User: How does this starting minibinder sit on its target, the Leptospira ribonuclease VapC?
Target: MKLLVDTSVWSEALRRKGKTLKSEETFLYQIIQTEDDISVTGIILQEILTGIREPKIFSEIEEQFRYFTFLSPSERDHIEAAKLRNALSKKGIVLATIDALIAQLAITYNLILATYDNDFLRLSGITKLKTLNFEDYKKSKRKRNID
Binder: SQPVRDELMRRLRELKRAADESDNPELARRVDRVIRLGLAYLFTGAEDPKLESKIAAVERVVARL

Predicted complex (target, then binder):
Amino acid sequence: MKLLVDTSVWSEALRRKGKTLKSEETFLYQIIQTEDDISVTGIILQEILTGIREPKIFSEIEEQFRYFTFLSPSERDHIEAAKLRNALSKKGIVLATIDALIAQLAITYNLILATYDNDFLRLSGITKLKTLNFEDYKKSKRKRNID
Amino acid sequence: SQPVRDELMRRLRELKRAADESDNPELARRVDRVIRLGLAYLFTGAEDPKLESKIAAVERVVARL
């Protein structure tokens, strides 16, 4: 699968780091270990790093992100995100400016948005956005292992 | 622990450098696979009991180049 991994998935793993957790308890562990094509964009990286006060940890995470595909939005990508936000607003759906950009990047680059955020999950039925939550991901992995 | 993480980060950097410098797509794919296992540990703290042996196996292949 070609994935764009949302801030909510990264943040869950980082909050739980250093606790006694089984690997199957996090969405990020399953994605990183199993999926070959993982993208992150600048605003997701910025959101992850903003909460990190320890310079050593900040530098470690910055280096670790260099191993993933970094998606840089073009001018057209921003324009299309604005169109998406306007179209959703006409339907009575309020999406933050940043979330509209993330959703549009996933649409434009044919990526599946891996997320815990219900604001994204509810869009997959009414936009071209493809989403993946952890429960559905676990079911799809079991099917692939059987087949 | 921090010393375990520091050493793992160093090993992944060396493997990536060796793969990038090689003209060997099979080696690059094997290196990328163990890098993903290492990153999964680094981001989540989740332990894979075979992580060390898998990384060491690829390091032995790289060392013969």

Reply: All structures and binding outcomes here are computed, not measured. The binder's second helix sets Leu39 and Phe43 against a largely hydrophobic target patch that includes Trp10, Ile32 and Phe68. Its first helix forms salt bridges with target Lys56, Glu60 and Glu63.

User: Binder Leu37 touches target Gln33. What does Leu37Phe do to engagement?

Reply: Probably nothing. The ring also meets Gln33, so its bulk seems to add little. The starting design remains the incumbent.

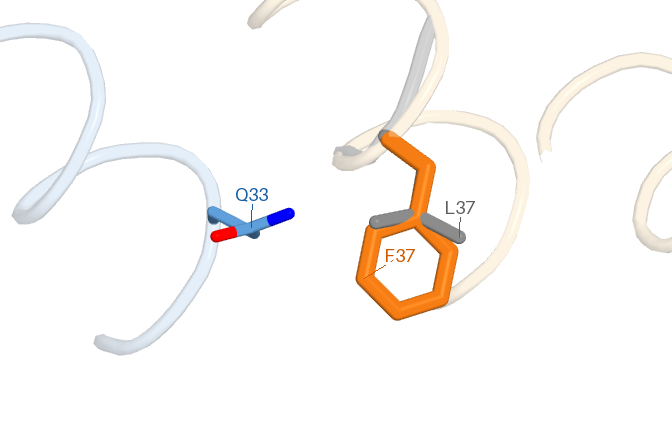
Leu37Phe beside target Gln33, with the old side chain gray, the new one orange and target residues blue. In every panel, a dashed line is a polar contact in that particular model; the text follows the consensus of the predictions, so the two can differ.

User: Binder Ala40 rests against target Tyr29 and Ile32. Does predicted binding drop with Ala40Lys?

Reply: Yes, sharply, and no reliable complex emerges. A long, charged side chain probably cannot fit where a methyl group nestles.

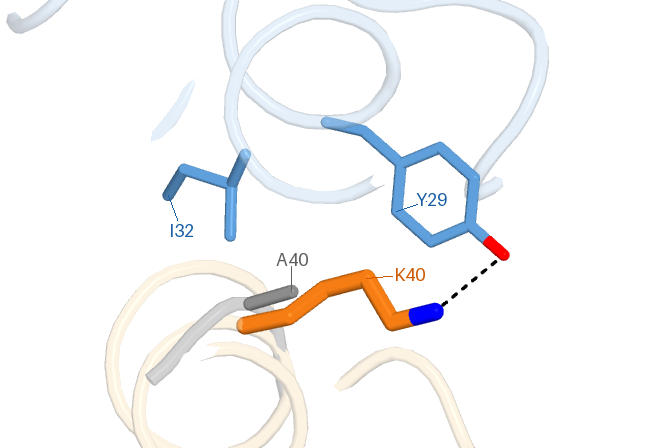
Ala40Lys with target Tyr29 and Ile32.

User: Binder Leu39 contacts target Gln64, Tyr67 and Phe68. Is predicted binding gained or reduced with Leu39His?

Reply: Reduced, and the placement becomes uncertain. Polar histidine likely suits those aromatic neighbors less well than leucine.

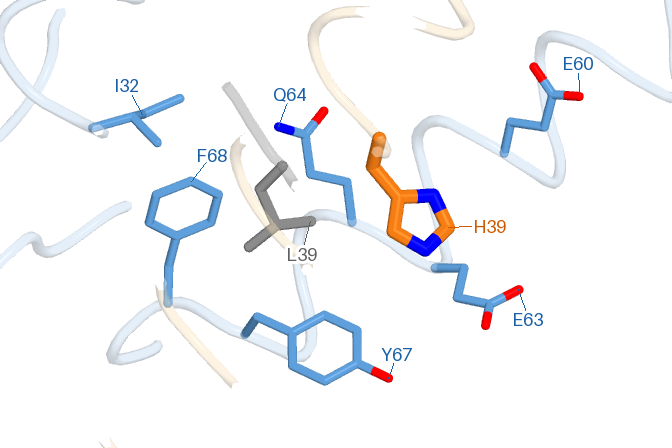
Leu39His near target Gln64, Tyr67 and Phe68.

User: Binder Phe43 sits among target Trp10, Leu28, Ile32, Gln64, Phe65 and Phe68. Should Phe43His improve recognition?

Reply: No, predicted recognition worsens greatly, with no dependable docking. This oily pocket probably needs a larger, nonpolar ring.

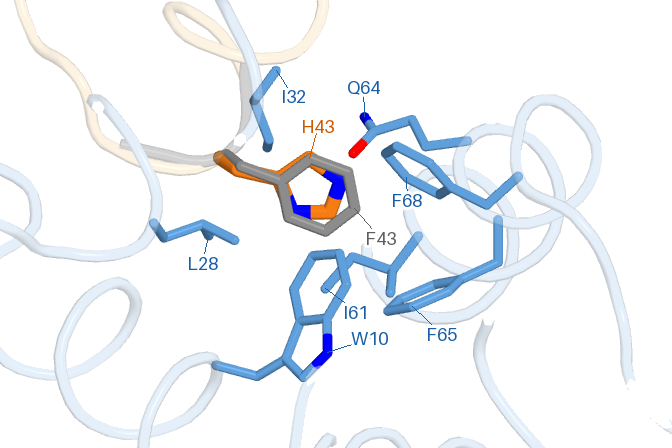
Phe43His among target Trp10, Leu28, Ile32, Phe65 and Phe68.

User: Binder Leu42 touches target Gln64, and its backbone hydrogen-bonds to target Lys17. Predict the consequence of Leu42Trp.

Reply: Probably no change in engagement. Tryptophan keeps both and reaches target Glu60 and Ile61, but binder Arg5 and Asp6 lose their salt bridges. Gains and losses may cancel.

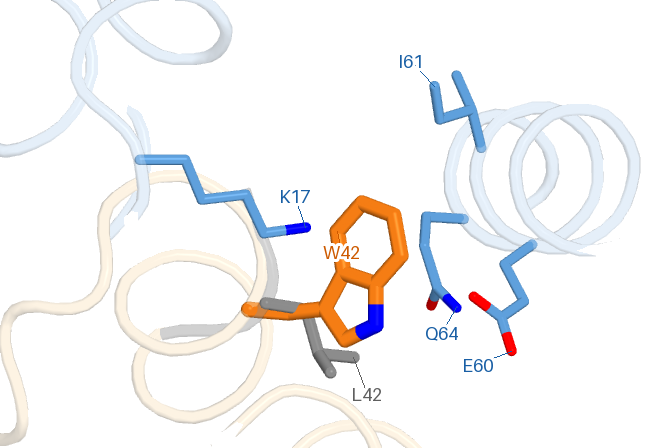
Leu42Trp with target Lys17, Glu60, Ile61 and Gln64.

User: Binder Ala46, in a loop, lies against target Ser23 and Tyr29. Judge Ala46Glu: does binding drop?

Reply: Yes, predicted binding drops steeply, and the complex is poorly defined. Nearby target Glu24 and Glu25 may repel the added negative charge.

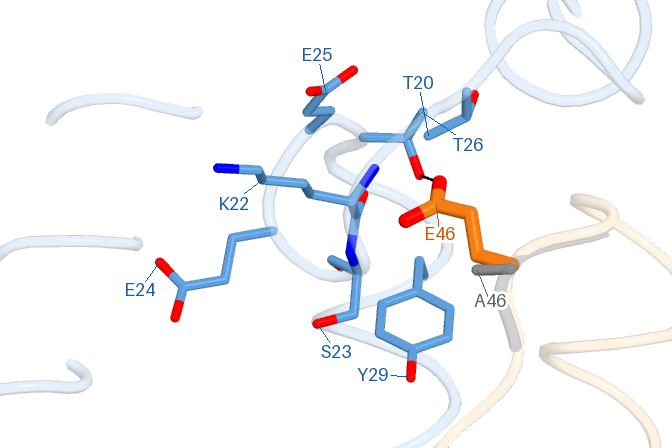
Ala46Glu near target Ser23, Glu24, Glu25 and Tyr29.

User: Is binding gained or reduced with Ala46Met, at that same spot?

Reply: Neither, by prediction. Methionine adds contacts with target Leu21 and Lys22, while binder Asp6 loses its salt bridge. There is apparently room here, suggesting that glutamate's problem is charge. The incumbent stands.

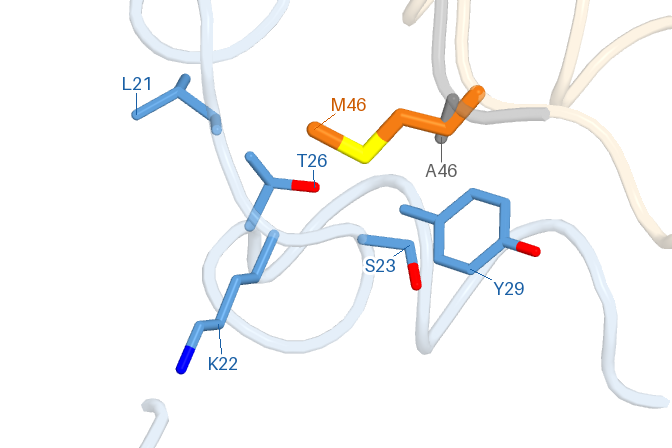
Ala46Met with target Leu21, Lys22, Ser23 and Tyr29.

User: Binder Val4 has no lasting target contact, while Met9 touches target Glu60, Glu63 and Gln64. Does Val4Pro/Met9Ile improve recognition?

Reply: Yes, predicted recognition improves, and this candidate becomes the incumbent. Pro4 stays clear of the target and Ile9 touches only Glu60, while binder Arg36 and Ala40 pick up target Glu35 and Gln33, respectively. Proline may steady the helix's start, or isoleucine may seat it better; this pair cannot separate them.

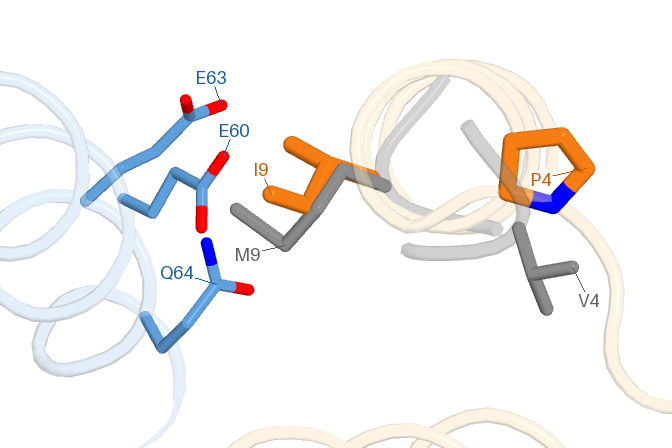
Val4Pro/Met9Ile, shown with target Glu60, Glu63 and Gln64.

User: Binder Ile35 meets target Tyr67, and binder Thr44 meets target Ala13 and Tyr29. What would Ile35Val/Thr44Pro do?

Reply: Probably give much weaker engagement, with no trustworthy binding mode. Proline could distort the second helix's end, and valine shortens the reach toward Tyr67. Either might be responsible.

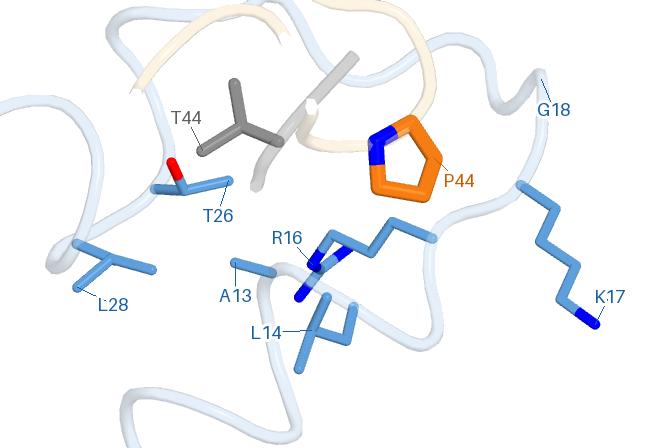
Thr44Pro, from Ile35Val/Thr44Pro, overlaid on the incumbent's pose near target Ala13, Leu14 and Leu28.

User: Binder Arg36 hydrogen-bonds to the target backbone at Ile32, Thr34 and Asp36, and Leu39 still meets Gln64, Tyr67 and Phe68. Does binding drop with Arg36Tyr/Leu39Val?

Reply: Yes, heavily, in the prediction. Tyr36 trades those bonds for one to target Tyr67's backbone, Val39 misses Gln64, and binder Phe43 loses target Ile32 and Phe68. The hydrophobic center seems to loosen, though neither swap can be blamed alone.

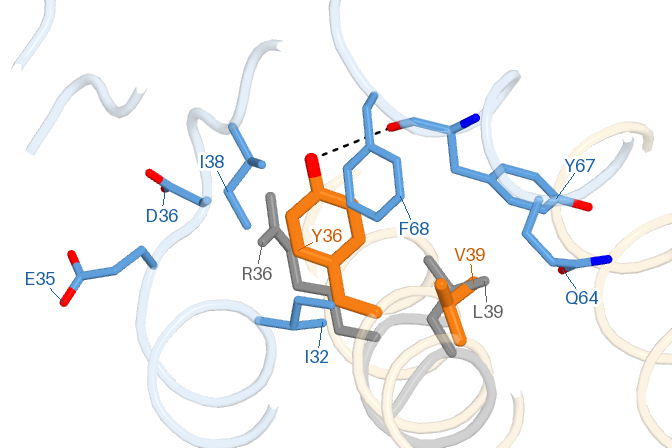
Arg36Tyr/Leu39Val with target Ile32, Asp36, Gln64, Tyr67 and Phe68.

User: Binder Ile9 touches target Glu60. Is predicted binding gained or reduced with Ile9Leu?

Reply: Reduced. Leucine still touches Glu60, but the contacts that binder Arg36 and Ala40 recently acquired disappear. Isoleucine's branching near the backbone may position the helices better.

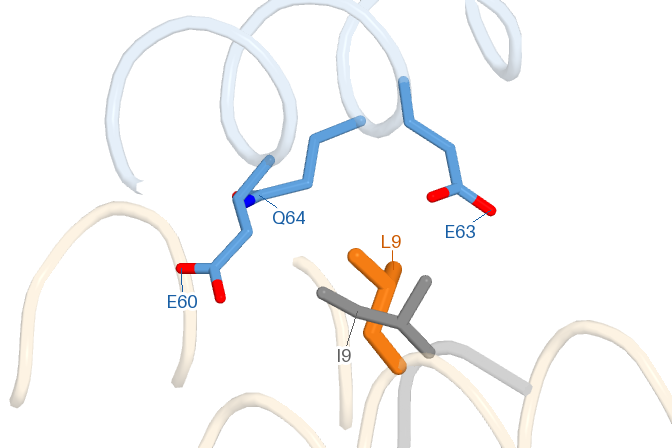
Ile9Leu with target Glu60, Glu63 and Gln64.

User: Back to binder Leu39, against target Gln64, Tyr67 and Phe68. Should Leu39Tyr improve recognition?

Reply: No, it is predicted to worsen greatly. Tyrosine keeps Gln64 and Tyr67 but loses Phe68. Taken with histidine and valine, this suggests a site fitted to leucine's size and nonpolar shape.

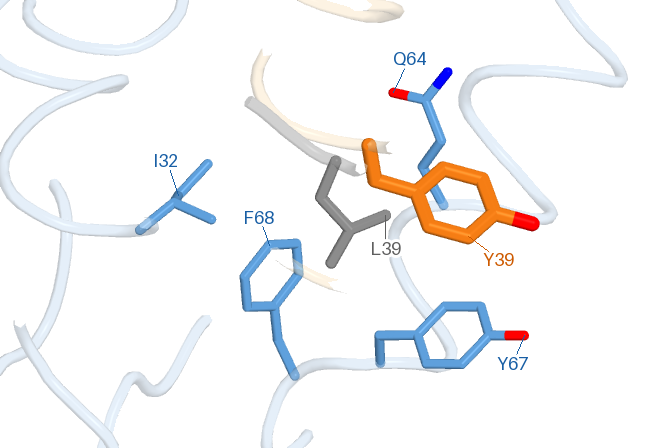
Leu39Tyr with target Ile32, Gln64, Tyr67 and Phe68.

User: In the incumbent, binder Gln2 has no persistent target contact. Predict the effect of Gln2Met.

Reply: Probably stronger engagement, making this the new incumbent. Methionine makes no persistent contact either. Binder Arg36 rearranges its hydrogen bonds, but the contacts do not explain the gain.

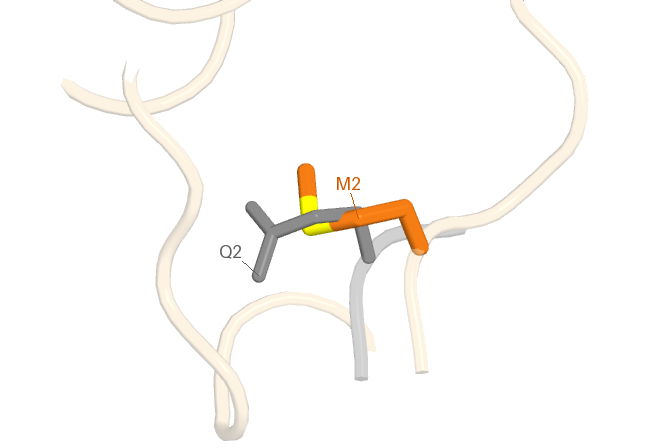
Gln2Met, with no target residue close enough to draw.

User: Binder Arg5 forms a salt bridge with target Glu60. Does predicted binding drop with Arg5Gly?

Reply: Yes, by a lot. Glycine only grazes Glu60, and binder Leu39, Phe43 and Thr44 each lose contact with part of the target. Removing the charge pair likely matters, and glycine may also fray the helix.

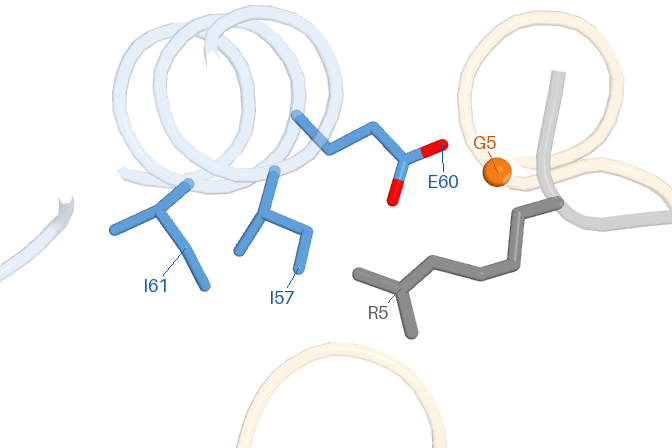
Arg5Gly with target Ile57, Glu60 and Ile61.

User: Binder Leu37 now just brushes target Gln33. Is binding gained or reduced with Leu37Ile?

Reply: Gained, according to the prediction, so this candidate takes over as incumbent. Isoleucine brushes Gln33 just as lightly, leaving the improvement unexplained by contacts.

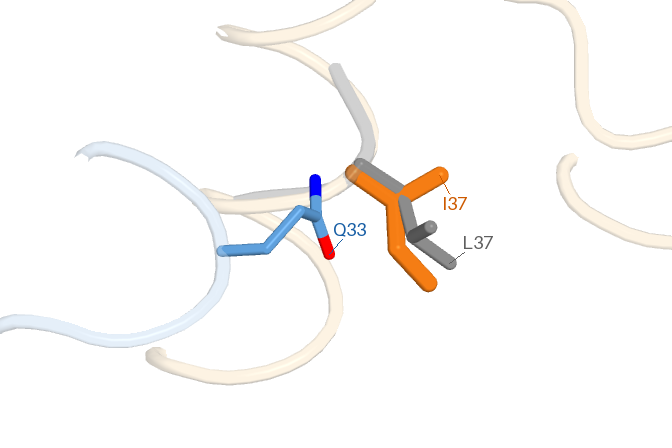
Leu37Ile beside target Gln33.

User: Binder Ile9 still rests against target Glu60. Does Ile9Met improve recognition?

Reply: No, predicted recognition is much worse. Methionine adds target Glu63, but binder Arg36 loses its salt bridge to target Asp36, and binder Thr44 loses target Ala13. As with leucine, the second helix's contacts shift. This supports a role for isoleucine in the earlier paired gain, while Pro4's share remains unknown.

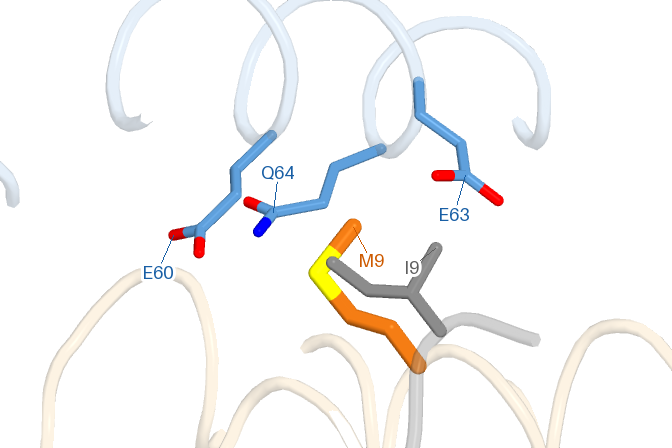
Ile9Met with target Glu60, Glu63 and Gln64.

User: Which design is best overall?

Reply: The one carrying Gln2Met/Val4Pro/Met9Ile/Leu37Ile. Its interface is confidently modelled, and its predicted binding is far better than the starting design's.
Sequence: SMPPRDELIRRLRELKRAADESDNPELARRVDRVIRIGLAYLFTGAEDPKLESKIAAVERVVARL

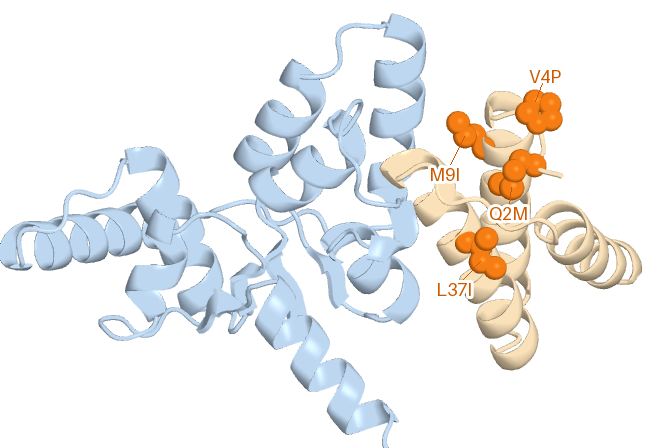
The whole final complex, with the target pale blue, the binder pale orange and side chains that differ from the start as orange spheres.

User: What does this target want from a binder?

Reply: The predictions favor a hydrophobic center on the binder: Phe43 in the pocket around target Trp10 and Phe65, Leu39 against target Tyr67 and Phe68, and small Ala40 beside target Tyr29. Around it, they favor binder Arg5 paired with target Glu60 and isoleucine at position 9. The best design also keeps binder Arg36 bonded to the target's backbone and Asp36. Met2 and Ile37 help for unclear reasons, while tryptophan at 42 and methionine at 46 are merely tolerated.

On the binder, the predictions argue against histidine at 39 or 43, tyrosine at 39, lysine at 40, glutamate at 46, glycine at 5, and leucine or methionine at 9. Ile35Val/Thr44Pro and Arg36Tyr/Leu39Val are disfavored as pairs. Preserving the central fit appears to matter more than adding contacts.